Researcher: A phenylalanine near the C-terminus stands out in this site, on a GIY-YIG domain-containing protein from Strongyloidea.

The target sequence is: MTMTIYEIECLACHAQYTGETGRPLSVRVNEHIASKKRESLITPLGKHRKEDHGGFDFKVKCTILAYETQTSARKALEAFWISKRNPRMNGRNEHLAITSDLMPFLSLCEL

The starting design, a 63-residue minibinder, is: MSLRERYRRAVSNERSMAELEEELKRKYRKPPGMRRIVIEGARIIMRFKRRMINEIEEALRSQ

Computed backbone of the complex, before any changes:
């Protein structure tokens, strides 16, 4: 499945990460899992493992939130879902510029 | 809130979104790639709002 906005959930503490991909979701999820195994501090799952679980591994589940074939629209939809879900594994300022500019529209949509 | 009140508020909010979009197009100062993403995002959100309004209109006609 390509062109998705997706959510990864840590099954140990239920922290969430929201992302988007134009590639097959399985490929992107495997990259996330590989970064978790390496404890990479620059990736959401690797950072979460190191900082929030003391290096102990955890299982995840992935769900699809939306599909969008247009890249710019998919990035906007990702920012929308990040604003709505406030996922703990996303950076606090991740997509801040997009979210800030779109916030008035999100408020008026009343979703 | 009544269905008619929901309709009036939704239409008023859609008008406000249209005004915001025009201002965004006119005054956006960020790099062109970011501008395109933000404008397309605004249009997607507005499309969702129009769908909601259409559903309210159908519900009102069914009364």
């Amino acid at each position: 499945m390509t062109m998705t906005i997706y959510e990864i959930e840590c099954l140990a503490c239920h922290a969430q990460y929201t992302g988007e991909t134009g590639r097959p979701l399985s490929v992107r999820v495997n990259e996330h899992i590989a970064s978790k195994k390496r404890e990479s501090l620059i990736t959401p799952l690797g950072k979460h493992r190191k900082e929030d679980h003391g290096g102990f591994d955890f299982k995840v589940k992935c769900t699809i939130l939306a599909y969008e074939t247009q890249t710019s629209a998919r990035k906007a939809l990702e920012a929308f879902w990040i604003s709505k879900r406030n996922p703990r594994m996303n950076g606090r300022n991740e997509h801040l510029a997009i979210t800030s500019d779109l916030m008035p529209f999100l408020s008026l949509c009343e979703l | 809130m009544s269905l008619r009140e929901r309709y009036r508020r939704a239409v008023s909010n859609e008008r406000s979104m249209a005004e915001l979009e025009e201002e965004l197009k006119r005054k956006y100062r960020k790099p062109p790639g970011m501008r395109r993403i933000v404008i397309e995002g605004a249009r997607i959100i507005m499309r969702f709002k129009r769908r909601m309004i259409n559903e309210i209109e159908e519900a009102l006609r069914s009364q």

How do they meet?

Modeller: Both binder helices gather around that residue, target Phe105. The structures and outcomes here are all computed, with nothing measured experimentally.

Researcher: The first trial is p.Leu24Tyr, in helix 1, where leucine rests against target Phe105. What happens?

Modeller: It ranks worse than the start, which remains the current lead. The variant has no reliable placement on the target; the larger ring may not fit.

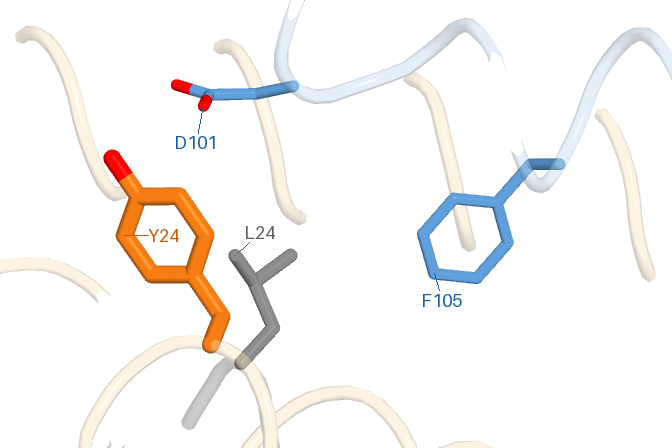
Binder p.Leu24Tyr is overlaid on the earlier pose near target Asp101 and Phe105, with the old side chain gray, the new one orange and target residues blue. Each close-up shows one of several predicted models, with close polar atoms joined by dashes; some don't hold up in repeat predictions, and the text doesn't count them.

Researcher: What about p.Met1Glu, p.Gly41Pro and p.Ile44Asn together? Binder Met1 has no steady contact. In helix 2, Gly41 grazes target Ala76 and Leu102, while Ile44 lies against target Ala73 and Leu77.

Modeller: This ranks far better and becomes the current lead. Pro41 packs against target Ala73 and Leu77, and Asn44 keeps Leu77 while hydrogen bonding to the backbone of target Tyr67. Glu1 stays free. Elsewhere, binder Lys27 gains a salt bridge to target Asp101, while Arg9 loses its bridge to target Glu110. Added packing and the backbone bond plausibly help, but no substitution can be credited alone.

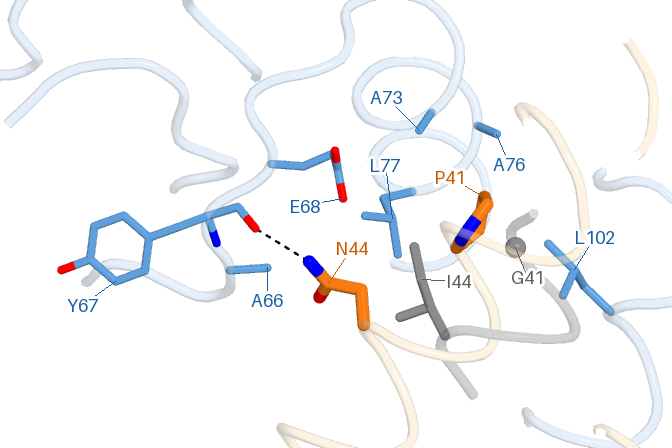
Binder p.Ile44Asn and p.Gly41Pro appear with target Tyr67, Ala73, Ala76 and Leu77.

Researcher: On that background come p.Val38Ile, p.Ile45Asp and p.Met52Arg, all in helix 2. Val38 touches target Asp101, Ile45 target Leu77, Phe80 and Phe105, and Met52 target Leu111.

Modeller: The combination is predicted to bind far worse, with no dependable pose. Burying aspartate among hydrophobic residues is a likely cost, though the other substitutions may contribute.

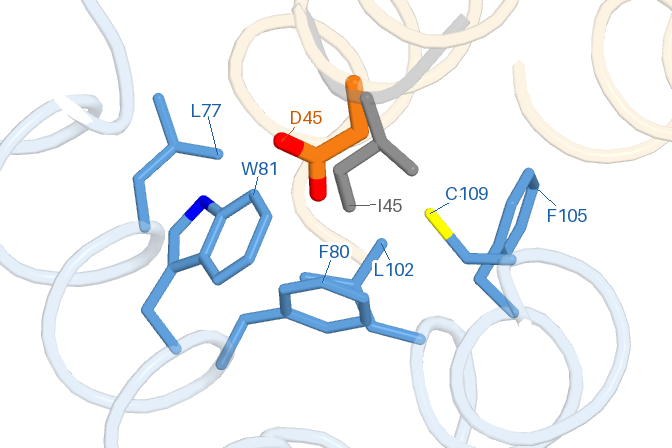
Binder p.Ile45Asp is overlaid on the earlier pose among target Leu77, Phe80 and Phe105.

Researcher: And p.Glu21Arg? That helix 1 glutamate only brushes target Phe105.

Modeller: It ranks far worse, and its placement becomes uncertain. So faint a contact doesn't explain this, though reversing the charge might disturb the binder's own arginine-rich helices.

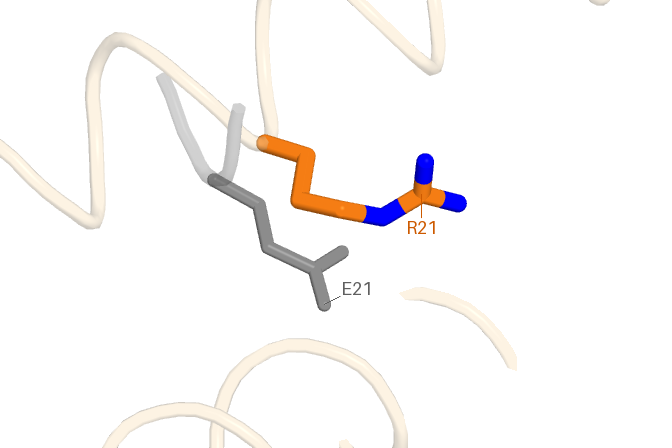
Binder p.Glu21Arg is overlaid on the earlier pose, with no target residue close enough to draw.

Researcher: How do p.Arg9Gln, p.Tyr28Phe and p.Phe48Tyr fare? In helix 1, Arg9 skims target Glu110 and Leu111, and Tyr28 hydrogen bonds to target Asp101. In helix 2, Phe48 meets target Trp81 and Cys109.

Modeller: They are expected to hurt greatly. Gln9 has no steady partner, Phe28 touches Asp101 without the hydrogen bond, and Tyr48 keeps Trp81 but loses Cys109. Removing a bonding hydroxyl and adding one at a nonpolar patch could both be costly.

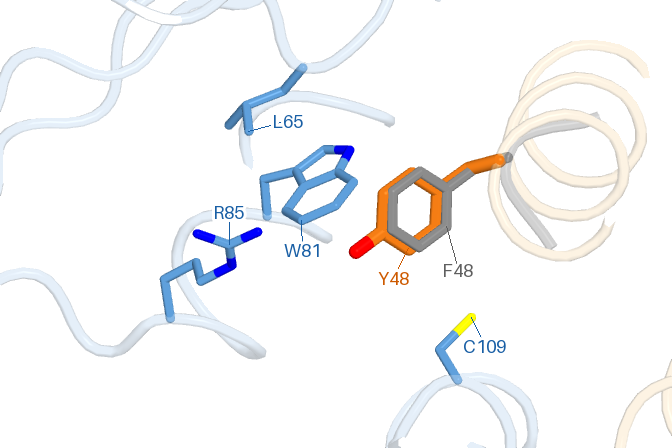
Binder p.Phe48Tyr is shown with target Leu65, Trp81, Arg85 and Cys109.

Researcher: What does p.Ala42Leu do? This helix 2 alanine sits against target Phe105.

Modeller: It ranks better and is carried forward in the current lead. Leu42 still meets Phe105, binder Ile45 gives up its contact with that ring, and binder Pro41 gains target Ala76. The larger hydrophobic side chain probably covers the ring more fully.

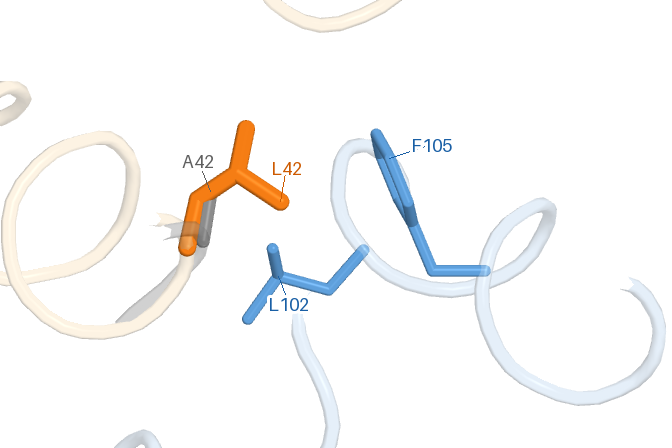
Binder p.Ala42Leu appears beside target Leu102 and Phe105.

Researcher: And p.Leu24Ile, where the binder's leucine now touches target Asp101 and Phe105?

Modeller: Predicted binding is far worse, with no trustworthy pose. Isoleucine matches leucine's size but branches closer to the backbone. Taken with tyrosine, this suggests the position needs leucine's particular shape.

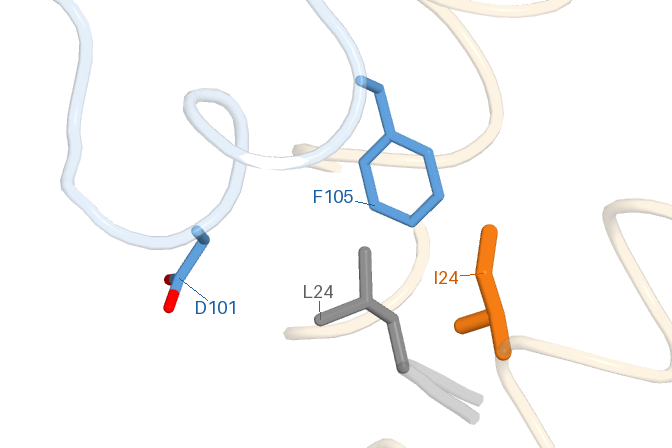
Binder p.Leu24Ile is shown with target Asp101 and Phe105.

Researcher: What about p.Ile37Val, in helix 2, where isoleucine leans on target Ser72?

Modeller: It ranks about the same, so the current lead keeps isoleucine. Valine only grazes target Ser72, Ala76 and Leu102, suggesting that close packing on the serine adds little.

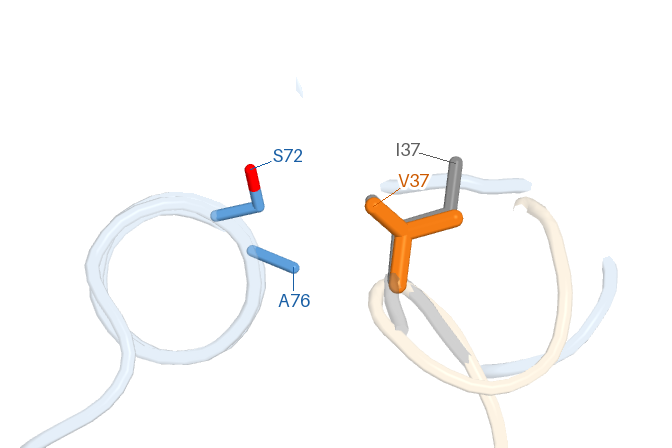
Binder p.Ile37Val appears with target Ser72 and Ala76.

Researcher: Then p.Lys27Thr, at the helix 1 lysine that forms a salt bridge with target Asp101?

Modeller: That is expected to hurt badly. Threonine makes no steady contact, probably because a short, neutral side chain cannot replace lysine's reach and charge.

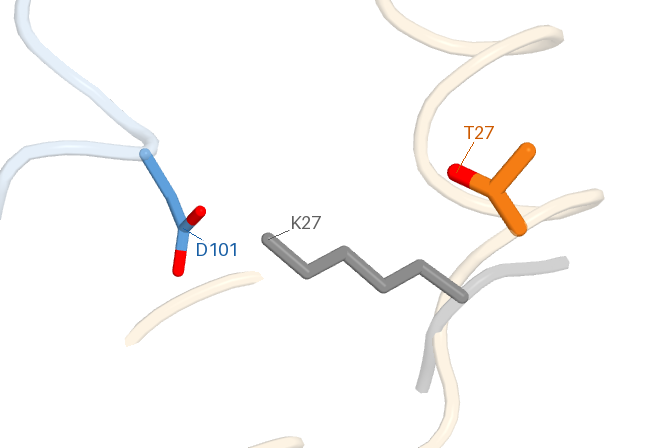
Binder p.Lys27Thr is shown with target Asp101.

Researcher: Consider p.Pro31Asn, p.Glu40Tyr and p.Phe48Met. Pro31, in the binder's loop, has no steady contact. Glu40, in helix 2, sits near the like charge of target Glu68, and Phe48 touches target Trp81 and Cys109.

Modeller: The ranking is essentially unchanged, and none is kept. Asn31 stays free, Tyr40 packs against target Gln70 and Ala73, and Met48 retains only Trp81. Binder Arg36 also settles against Gln70. Relieved repulsion might offset lost packing, or each change may matter little.

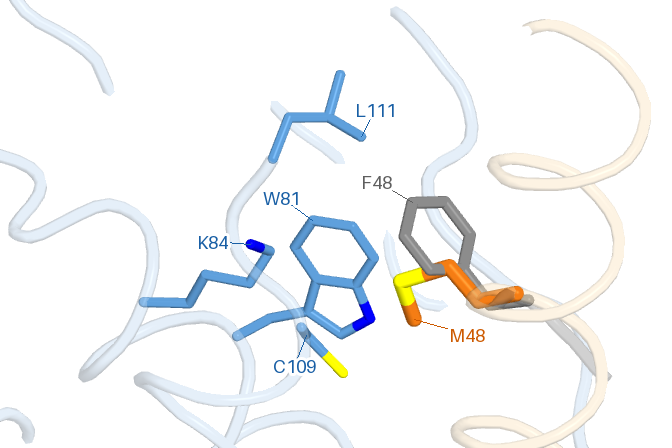
Binder p.Phe48Met appears with target Trp81, Lys84, Cys109 and Leu111.

Researcher: How about p.Arg36Glu? In the current lead, this helix 2 arginine lightly touches target Gln70, Ser72 and Ala73.

Modeller: It ranks far worse and cannot be placed reliably. Those light contacts hardly explain it, though another negative charge in the region of target Glu68 could be unfavorable.

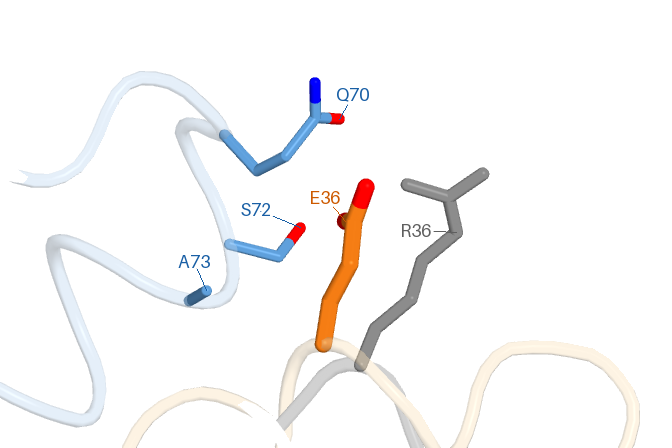
Binder p.Arg36Glu is overlaid on the earlier pose near target Gln70, Ser72 and Ala73.

Researcher: Next are p.Leu20Tyr, p.Leu24Val and p.Asn44Gln. Both helix 1 leucines contact target Phe105, and Asn44 bonds to the backbone of target Tyr67.

Modeller: Together they are predicted to bind far worse, leaving the pose unresolved. Valine branches early, like isoleucine at position 24, tyrosine may crowd Phe105, and glutamine may be too long for the bond. Their effects can't be separated.

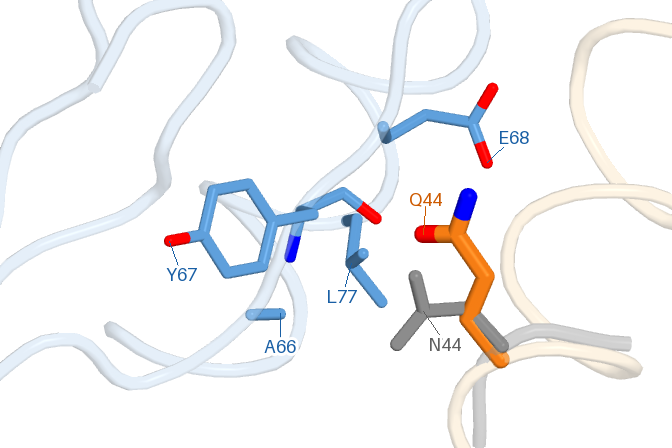
Binder p.Asn44Gln is overlaid on the earlier pose beside target Ala66, Tyr67, Glu68 and Leu77.

Researcher: And p.Tyr28Met alone? The binder's tyrosine both packs against target Asp101 and hydrogen bonds to it.

Modeller: It ranks far worse, with no convincing bound arrangement. Methionine, like the earlier phenylalanine, lacks the hydroxyl, which suggests that the hydrogen bond matters.

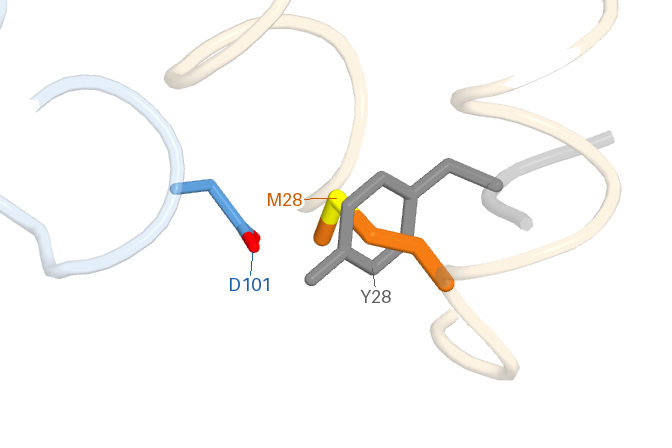
Binder p.Tyr28Met is overlaid on the earlier pose beside target Asp101.

Researcher: What of p.Asn13Asp, p.Val38Thr and p.Phe48Trp? Asn13, in helix 1, touches target Leu108, Val38 target Asp101, and Phe48 target Trp81 and Cys109.

Modeller: This set is expected to hurt severely, and no pose is dependable. Charge beside Leu108, polarity at position 38 or bulk at position 48 could each be responsible.

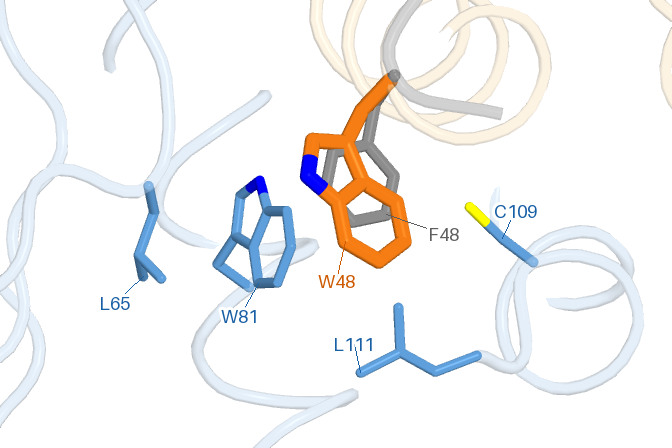
Binder p.Phe48Trp is overlaid on the earlier pose among target Leu65, Trp81, Cys109 and Leu111.

Researcher: Another trial combines p.Asn13Asp, again beside target Leu108, with p.Pro41Leu and p.Asn44Ile. Pro41 rests on target Ala73, Ala76 and Leu77, and Asn44 bonds to target Tyr67.

Modeller: It ranks far worse, without a clear placement. Isoleucine's side chain cannot make that hydrogen bond, and leucine may overfill proline's space, but neither effect is isolated.

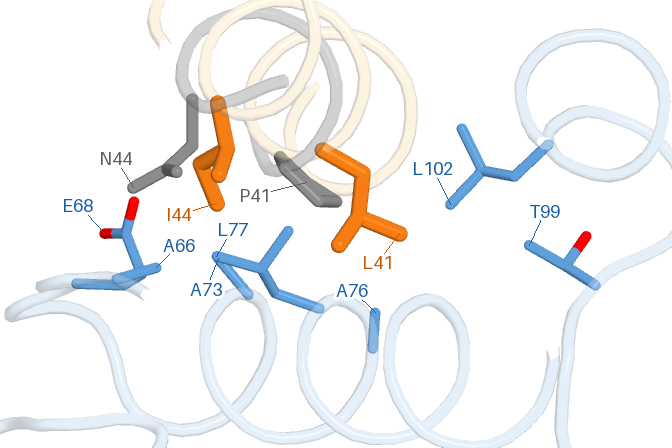
Binder p.Pro41Leu and p.Asn44Ile are overlaid on the earlier pose near target Ala73, Ala76 and Leu77.

Researcher: How about p.Arg9Tyr, p.Met17Thr and p.Glu40Gln? Arg9 skims target Glu110 and Leu111, Met17 in helix 1 spans target Phe105, Leu108 and Cys109, and Glu40 lies near target Glu68.

Modeller: The variant is predicted to bind far worse, and its pose is uncertain. Losing methionine's long hydrophobic reach may outweigh any relief of charge repulsion, although Tyr9 could also contribute.

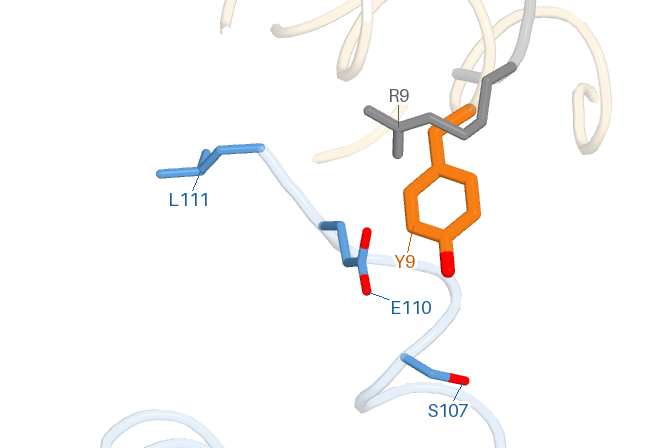
Binder p.Arg9Tyr is overlaid on the earlier pose near target Ser107, Glu110 and Leu111.

Researcher: And p.Ser12Glu, p.Glu14His and p.Arg36Lys? The two helix 1 residues have no steady target contact, while Arg36 grazes target Gln70, Ser72 and Ala73.

Modeller: They rank far worse, with no reliable pose, and the contacts don't explain why. Lysine keeps the positive charge, so either arginine offers something more or the helix 1 changes are costly.

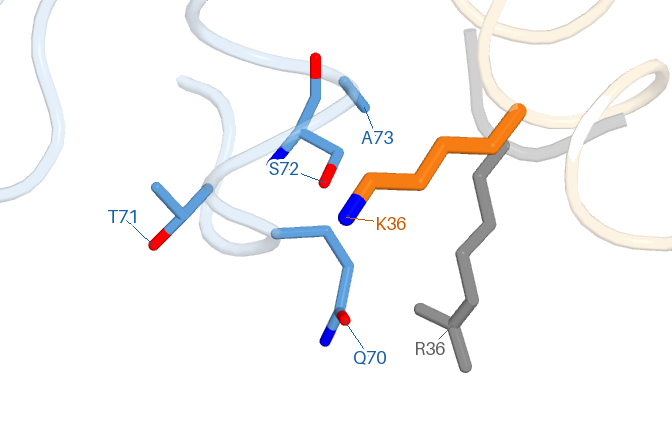
Binder p.Arg36Lys is overlaid on the earlier pose near target Gln70, Thr71, Ser72 and Ala73.

Researcher: What about p.Ile37Leu, p.Asn44His and p.Lys49Val, in helix 2? Ile37 touches target Ser72, while Asn44 and Lys49 hydrogen bond to the target backbone at Tyr67 and Leu108, respectively.

Modeller: Predicted binding is far worse, with no settled placement. Valine cannot replace lysine's bond, and histidine may not reproduce asparagine's geometry, so both backbone links could be lost.

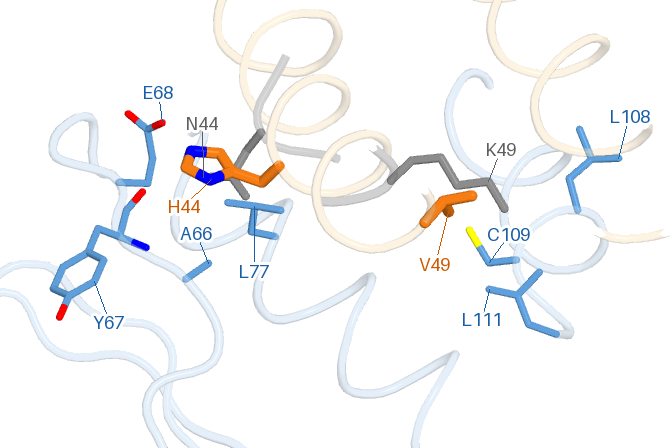
Binder p.Asn44His and p.Lys49Val appear with target Tyr67, Leu77, Leu108 and Cys109.

Researcher: Which design ranks best overall?

Modeller: The one carrying p.Met1Glu, p.Gly41Pro, p.Ala42Leu and p.Ile44Asn. It ranks far better than the start, and its interface is predicted with confidence.

Its sequence is: ESLRERYRRAVSNERSMAELEEELKRKYRKPPGMRRIVIEPLRNIMRFKRRMINEIEEALRSQ

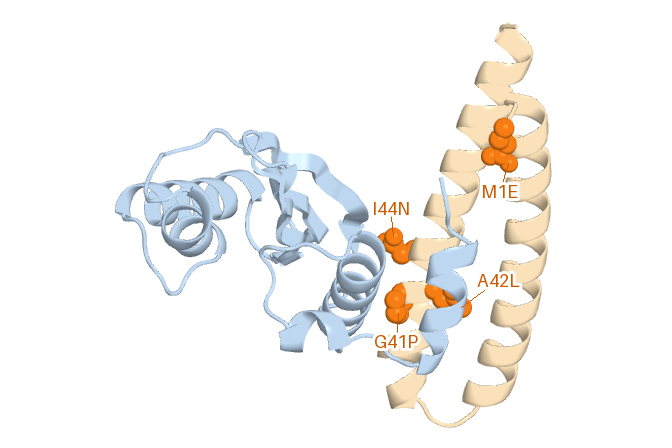
The whole final complex is shown with the target pale blue, the binder pale orange and side chains that differ from the start as orange spheres.

Researcher: So what does this target want from a binder?

Modeller: The predictions favor hydrophobic side chains around target Phe105, supplied by binder Met17, Leu20, Leu24 and Leu42, with single substitutions supporting leucine at 24 and 42. At target Asp101, they favor a positive charge from Lys27 and a hydrogen bond donor from Tyr28.

Along helix 2, they favor compact Pro41 against target Ala73, Ala76 and Leu77, Asn44 and Lys49 bonding to the target backbone, and nonpolar residues at 45, 48 and 52 against target Phe80, Trp81 and Leu111. That evidence comes from combined substitutions, so it is less certain. Binder position 37 tolerates valine, and Asn31, Tyr40 and Met48 are tolerated together.

The predictions argue against reshaping binder Leu24, removing the polar partners of target Asp101, or putting charge into the hydrophobic face. They also disfavor reversing the charge of binder Glu21 or Arg36, however slight their contacts look.